# Antibody recognition of an Fe-S cluster protector protein

The target was the Fe-S cluster protector protein of a Chloroflexota bacterium, or possibly one domain of it.

Target sequence (residues cited without a prefix): MTETHDVACSRCGRTAAGIAEPPVAGDVGQLVYDHVCRECWSEWFEQSVNVINHHGLNPALREHRLQLYEIMKEFLNIPGRTPSQ

Starting antibody Fv (H: for heavy, L: for light, each chain numbered sequentially): VH: EVQLVESGGGLVQPGGSLRLSCVASGLSLSTYPASWVRQAPGKGLEWVSAIFVSGRRIYYSDSVKGRFTISRDSSMNTLYLQMDSLRVEDTAVYFCARDDDESFEEFPVLLITFFYWGQGTLVTVSS VL: QSVVTQPPSVSAAPGQKVTISCSGGSFSDGSVDVSWYQQLPGTAPKLLIYDNKKRASGIPDRFSGSKSGTSATLDITGLQTGDEADYYCGTSDISRNRHVFGGGTKLTVL

Modelled complex:
């Protein structure tokens, strides 16, 4: 049976279907999976191209991915706590 | 205590098959990319294969593509390498390794670093 | 070109500094990170440096990495006899979707 789950979406506040799989490895991906609905994730995904271009980010570089994830958390209103606190 | 333990190595004839296992404790093999890396006796390190979180992003070195199959079982916290059509040049110690990078799963290129390593299991292919 | 080149060996006395170079086509355009691994005799490799210059957990600051243009370097200062090992750099070969290690450098502490 294919796994599905609802989330209380951090961005829009609705209880709605979450995304099917974590989009990022590790804790960051789990936060998105647990807190973001499919619609709000789609909005971020579309905007992420503009964010990458505006900040001159290279996704092949870990430091740039970390910067992108911080912007993502702000956009999606995800609680901004790092696991190493 | 973080630990990766490989098993399943041994002596096999050319053309034979082996299945390697790597059992993890203290860390998950399903939430970060995991890899096999090998080292022939007296030689350097050679990356063999990697599997990413979704399980749909799988990569092989050209030397093993079509002969080896990487997989994992999340419920057993175990990584596998099925090795078929073995050749003498596959003789090596095989290490299990796991990344710690929070990589984007839809990124189309292989980016991997080996943060955790097992102790290795020896595969000898000899007639 | 996907060959990653390291000197086959380096040596120095205890307390001295060594530099191990790593060069190759895969990271020569400056867009791909380099990692460094230590392999003590008879043991598994251990991560020393990732993202060109970040030390892995528990690695002392005697180990440092850098990258410039077509090459990366690992510097080890205050050499100790326990640093005798093989050292490998590693990087992604983006064009071929594979990971490539350098050939390794044997460090001898005399």
């Amino acid at each position: 049976m294919t796994e599905t789950h609802d989330v209380a979406c951090s961005r829009c506040g609705r209880t709605a279907a979450g995304i099917a799989e974590p989009p990022v490895a590790g804790d960051v991906g789990q936060l998105v999976y647990d807190h973001v609905c499919r619609e709000c994730w789609s909005e971020w995904f579309e905007q992420s191209v503009n964010v990458i271009n505006h900040h001159g980010l290279n996704p092949a570089l870990r430091e740039h991915r970390l910067q992108l994830y911080e912007i993502m958390k702000e956009f999606l209103n995800i609680p901004g706590r790092t696991p190493s606190q | 205590e973080v630990q990766l333990v490989e098993s399943g190595g041994g002596l096999v004839q050319p053309g034979g098959s082996l299945r390697l296992s790597c059992v993890a404790s203290g860390l998950s093999l399903s939430t970060y990319p995991a890899s096999w890396v090998r080292q022939a006796p007296g030689k350097g390190l050679e990356w063999v294969s990697a599997i990413f979180v979704s399980g749909r992003r799988i990569y092989y070195s050209d030397s093993v593509k079509g002969r080896f199959t990487i997989s994992r079982d999340s419920s057993m916290n175990t990584l596998y390498l099925q090795m078929d059509s073995l050749r003498v040049e596959d003789t090596a110690v095989y290490f299990c390794a796991r990344d710690d990078d929070e990589s984007f799963e839809e990124f189309p290129v292989l980016l991997i670093t080996f943060f955790y390593w097992g102790q290795g299991t020896l595969v000898t292919v000899s007639s | 070109q996907s060959v990653v080149t390291q000197p086959p060996s380096v040596s120095a006395a205890p307390g001295q500094k060594v530099t191990i170079s790593c060069s190759g086509g895969s990271f020569s355009d400056g867009s791909v990170d380099v990692s460094w691994y230590q392999q003590l005799p008879g043991t598994a490799p251990k991560l020393l440096i990732y993202d060109n210059k970040k030390r892995a957990s528990g690695i002392p600051d005697r180990f440092s990495g850098s990258k410039s243009g077509t090459s990366a370097t690992l510097d080890i200062t205050g050499l100790q006899t326990g640093d005798e090992a093989d050292y490998y750099c590693g990087t992604s070969d983006i064009s071929r979707n594979r990971h490539v290690f350098g050939g390794g450098t044997k460090l001898t502490v005399l």

All structures and outcomes described here came from computer modelling, and however plausible, none was checked by measurement.

## The heavy-chain loops around Ala25

The first mutant, H:S103Y in CDR-H3, ranked level with the starting design. H:Ser103 had formed a main-chain hydrogen bond with Ala25 in a target loop. Tyrosine preserved that bond and laid its ring against Arg65, while L:Lys54 stopped packing on Glu63 and came near the like-charged Arg62. The added contact brought no net benefit, and serine was kept.

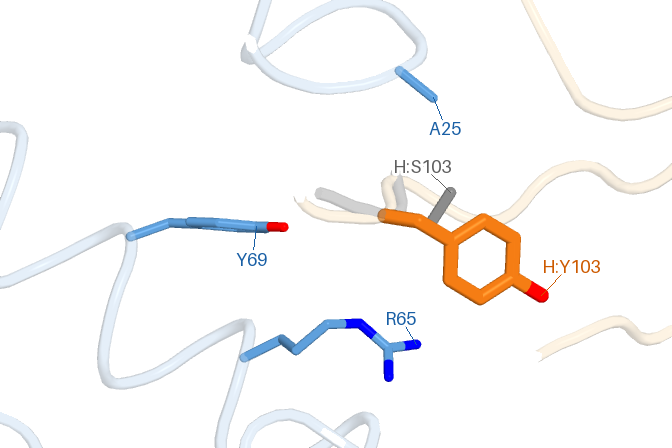
H:S103Y beside Ala25, Arg65 and Tyr69, with the old side chain in gray, the new one in orange and target residues in blue. Throughout, dashed lines are the polar contacts of just the one model drawn; the discussion ignores those that don't recur across predictions.

With H:V53I in CDR-H2, the antibody was expected to be a stronger binder. Valine had touched only Ala25, whereas isoleucine, longer by one carbon, also reached Pro22 and Val24. Elsewhere, H:Glu106 came to rest on Phe45. A slightly larger aliphatic group probably fitted this nonpolar stretch of the target loop more fully. The mutant became the best design so far.

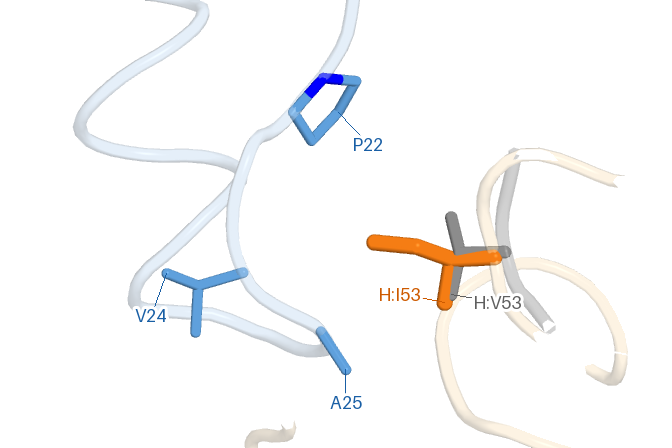
H:V53I with target residues Pro22, Val24 and Ala25.

## The body of CDR-H3

H:F104I ranked far lower than the best design so far. The phenylalanine ring had lain against Val24, Trp41 and Phe45, and with isoleucine the model could not place the antibody on the target with confidence. Both side chains are hydrophobic, so the likely requirement was the reach and flat face of an aromatic ring. Phenylalanine stayed.

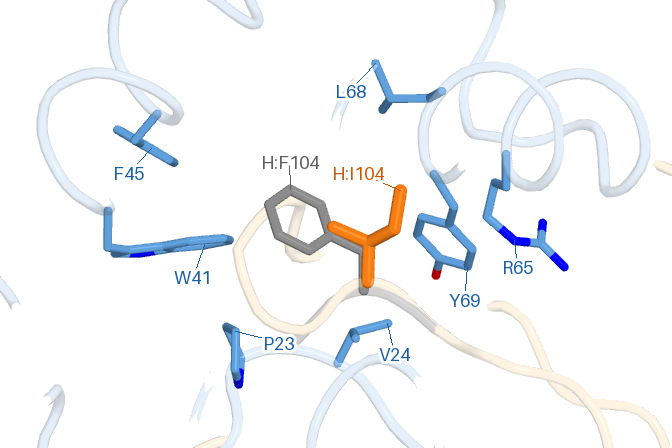
H:F104I among target residues including Val24, Trp41, Phe45 and Tyr69.

H:E106Q left the ranking essentially unchanged. Glutamate had packed against Phe45, and glutamine, similar in shape but neutral, did the same. The contact apparently made little use of the negative charge, and the mutation was not carried forward.

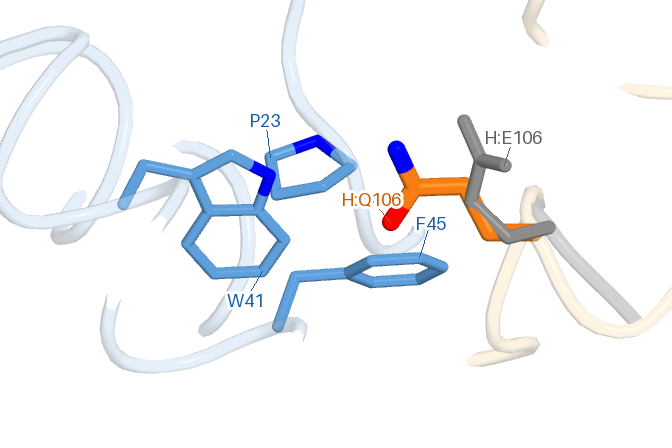
H:E106Q near Pro23, Trp41 and Phe45 of the target.

The H:L111I mutant also ranked about the same as the best design so far. Leucine and isoleucine each rested on Ala60, in the target loop leading into the Arg62 helix. A small methyl group can be covered by either isomer, which may explain why the position of the branch did not matter. Leucine was retained.

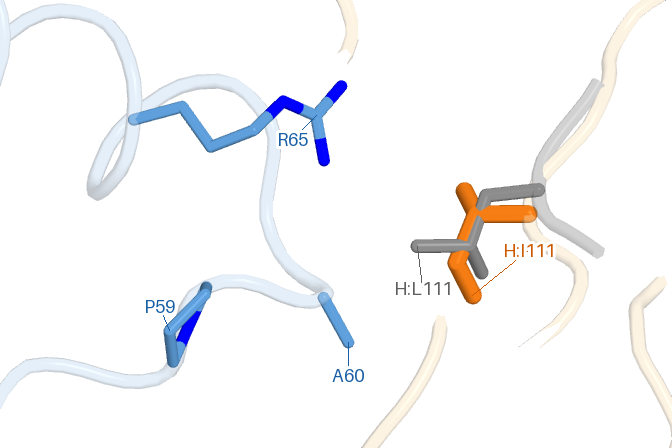
H:L111I with Pro59, Ala60 and Arg65.

H:D101Y was expected to give a weaker binder. Aspartate had packed on Arg62 and formed salt bridges with Arg62 and Arg65, which lie about a turn apart on a target helix. Tyrosine kept the packing but could not pair with either charge, and H:Phe104 traded its contact with Trp41 for one with Tyr69. The lost charge pairing was the likeliest cause, and aspartate remained.

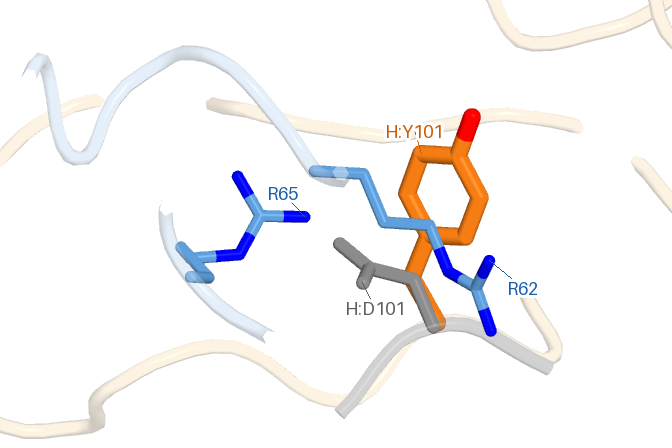
H:D101Y facing the target's Arg62 and Arg65.

## The loops flanking CDR-H3

A much lower rank followed from H:I53Y. Isoleucine had fitted against Pro22, Val24 and Ala25, but the tyrosine mutant yielded no reliable model of the complex. Taken with the earlier step from valine to isoleucine, this suggested a site with room for one more carbon but not for a rigid ring with a polar tip. Isoleucine was kept.

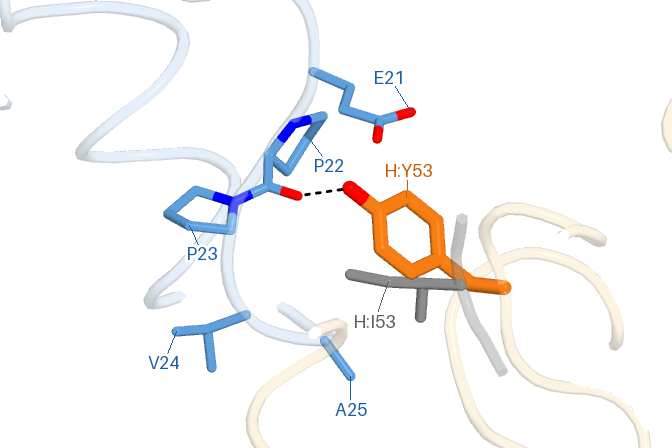
H:I53Y alongside the target loop from Glu21 to Ala25.

L:D51L, in CDR-L2, was predicted to be a much weaker binder. The aspartate had packed against Arg62 and made a salt bridge with it, and with leucine no trustworthy binding arrangement emerged. Leucine can offer neither a charge nor a hydrogen bond, so it was probably ill suited to these polar surroundings. The mutation was dropped.

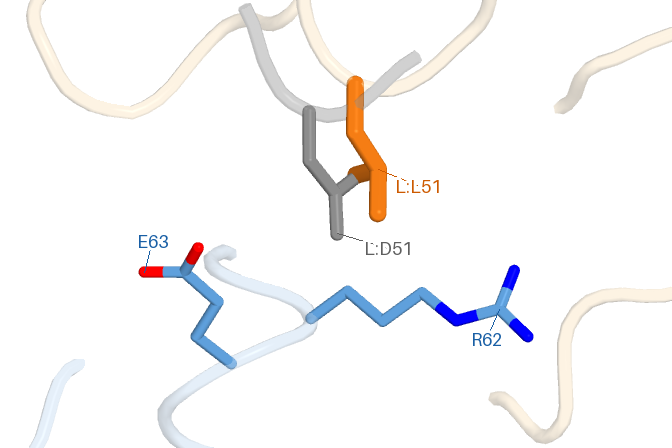
L:D51L next to Arg62 and Glu63.

In CDR-H1, H:T31W ranked lower than the best design so far. Tryptophan maintained the main-chain hydrogen bond that threonine had made with Gly26 and added packing on Gln30. However, H:Ile53 lost touch with Pro22 and Val24, and H:Phe104 moved from Trp41 toward Leu68 and Tyr69. The bulky indole may have gained its contact by unsettling the fit of the neighboring loops. Threonine stayed.

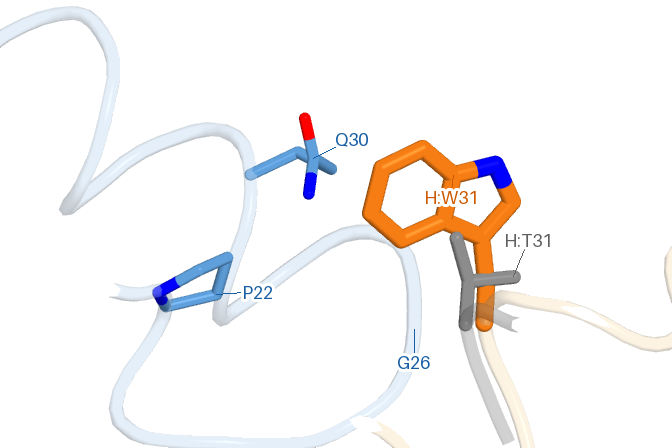
H:T31W with target residues Pro22, Gly26 and Gln30.

L:S31T, in CDR-L1, made no real difference to the ranking. Serine had only grazed Asn58, Ala60 and Leu61, and threonine remained just as peripheral. The extra methyl group seemed to find little to engage. H:Ile53 lost its contact with Pro22 without evident cost, and the mutation was set aside.

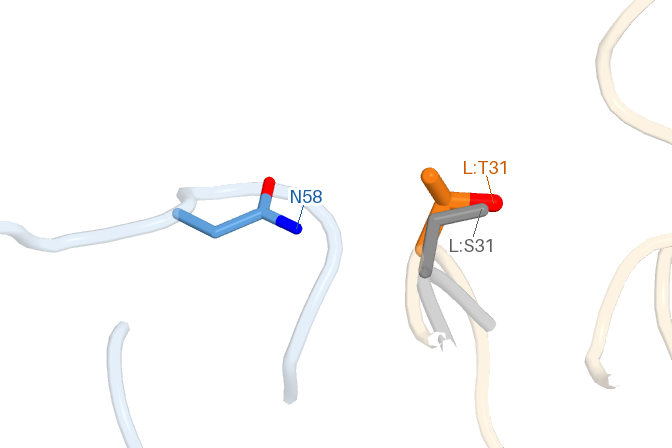
L:S31T near the target's Asn58.

The CDR-H1 mutant H:Y32V ranked far lower. The tyrosine ring had covered Gly26, and with valine the predicted complex became too uncertain to interpret. Glycine leaves the backbone exposed, offering a flat surface that a ring can lie on and that a short, branched side chain probably could not cover. Tyrosine was retained.

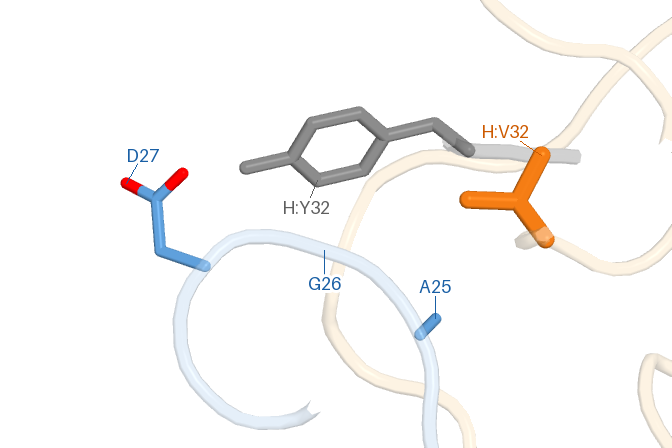
H:Y32V beside Ala25, Gly26 and Asp27.

## The Arg62 helix and the Glu21–Gly26 loop

H:S103R was expected to be a stronger binder than the best design so far. Like serine and tyrosine before it, arginine kept the main-chain hydrogen bond with Ala25, but it placed a positive charge near Arg65, which would ordinarily be unfavorable. Its own contacts therefore did not explain the gain.

The neighboring H:Phe104 did shift, leaving Trp41 and Phe45 to pack on Arg65, Leu68 and Tyr69, while H:Ile53 released Val24. This reseating may have helped, although a partly similar shift had accompanied the lower-ranked H:T31W. The mutant, carrying H:V53I + H:S103R, became the best design so far.

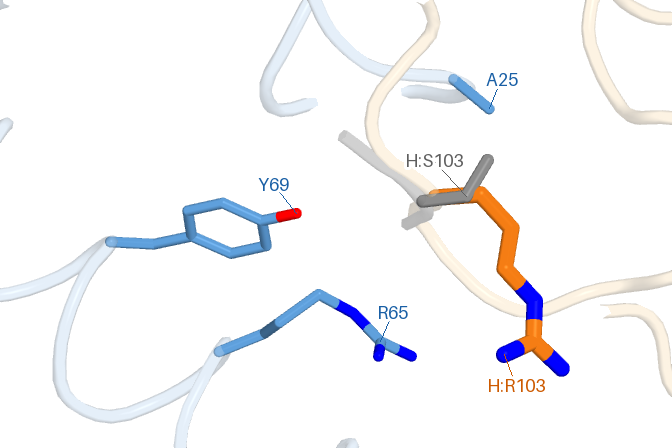
H:S103R with Ala25, Arg65 and Tyr69.

Tried again on this new background, L:D51L once more ranked far lower. Here the aspartate packed on Arg62 without a salt bridge and lay near the like-charged Glu63, so it might have seemed dispensable. Leucine kept the packing, but the adjacent framework residue L:Tyr50 lost its contact with Arg62.

A missing salt bridge could thus not account for both results. The small, polar aspartate may instead have helped to shape the light-chain surface that received Arg62, and it was again kept.

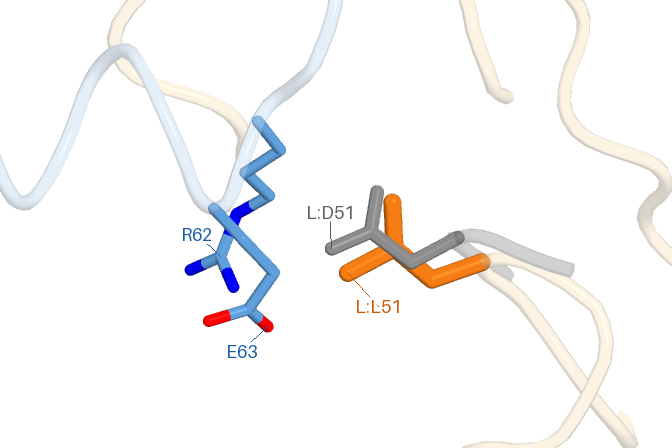
L:D51L in the H:S103R background, with Arg62 and Glu63.

H:Y32F ranked on a par with the best design so far. Tyrosine by now lay across both Ala25 and Gly26, and phenylalanine reproduced that packing. Set against the valine result, this indicated that the ring mattered and the hydroxyl contributed little. With nothing gained, tyrosine stayed.

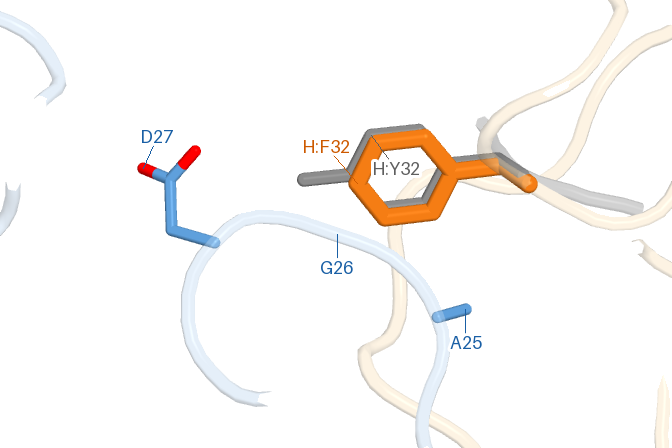
H:Y32F against Ala25, Gly26 and Asp27.

The charge reversal H:E105K, in CDR-H3, was expected to make a far weaker binder. Glutamate had packed on Pro23 and shared a main-chain hydrogen bond with it, whereas the lysine mutant could not be positioned with confidence. Glutamate had made no salt bridge to the target, so the contacts left the size of the loss unexplained. The reversal may have disturbed the conformation of CDR-H3 itself, and it was not adopted.

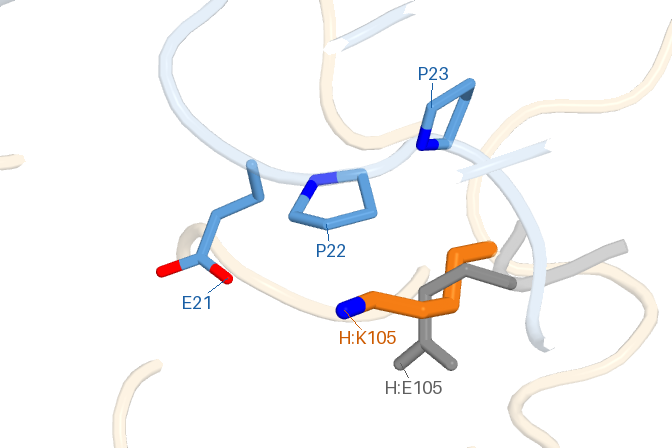
H:E105K near Glu21, Pro22 and Pro23.

L:D33E, in CDR-L1, ranked higher. Aspartate had accepted a hydrogen bond from the backbone of Arg62. Glutamate preserved this bond and, being longer by one methylene, also packed against Leu61. The extra length probably added nonpolar contact while keeping the carboxylate within reach of its partner. This mutant became the best design so far.

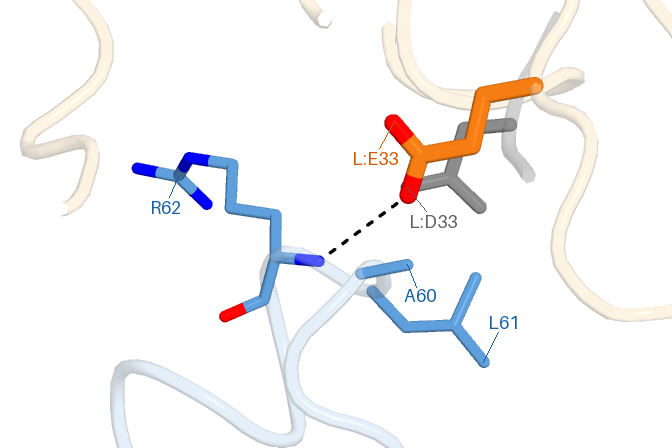
L:D33E with target residues Ala60, Leu61 and Arg62.

## The interface as a whole

The best design overall carried H:V53I + H:S103R + L:D33E. It ranked far higher than the starting antibody, although its interface was predicted with only moderate confidence.

Its sequence was: VH: EVQLVESGGGLVQPGGSLRLSCVASGLSLSTYPASWVRQAPGKGLEWVSAIFISGRRIYYSDSVKGRFTISRDSSMNTLYLQMDSLRVEDTAVYFCARDDDERFEEFPVLLITFFYWGQGTLVTVSS VL: QSVVTQPPSVSAAPGQKVTISCSGGSFSDGSVEVSWYQQLPGTAPKLLIYDNKKRASGIPDRFSGSKSGTSATLDITGLQTGDEADYYCGTSDISRNRHVFGGGTKLTVL

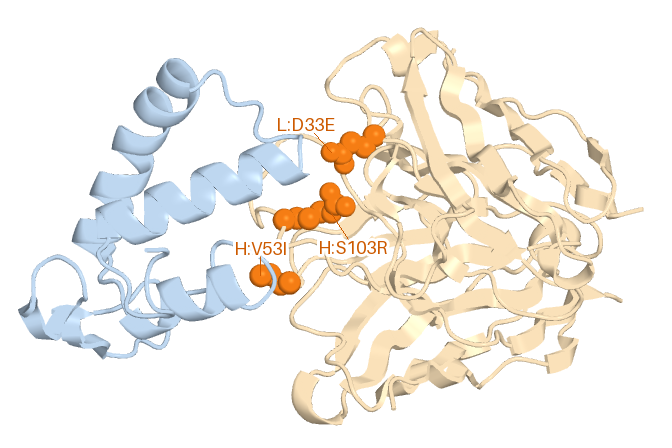
The whole final complex, with the target in pale blue, the antibody in pale orange and the side chains that differ from the start as orange spheres.

Along the target loop from Glu21 to Gly26, the predictions favored main-chain pairing supported by well-fitted nonpolar side chains. H:Thr31, H:Arg103 and H:Glu105 bonded to the target backbone, while H:Ile53 supplied a medium-sized aliphatic group and H:Tyr32 a ring, with or without its hydroxyl. Another ring, H:Phe104, was favored between Val24 and the region of Leu68 and Tyr69. Arginine was preferred at H:103, for reasons that remained uncertain. The H:Arg56 salt bridge to Glu21, the H:Glu102 hydrogen bonds to the backbone of Asp27 and Val28, and the packing of H:Phe107 on Pro59 and Ala60 persisted but were never tested.

Around Leu61, Arg62 and Arg65, the predictions favored acidic side chains: aspartate at H:101 to pair with Arg65, aspartate at L:51 beside L:Tyr50, and the longer glutamate at L:33. Conservative changes at H:106, H:111 and L:31 were tolerated without benefit. The modelling argued against bulky rings at H:31 and H:53, branched aliphatic replacements for the rings at H:32 and H:104, uncharged bulk at H:101 and L:51, and lysine in place of H:Glu105.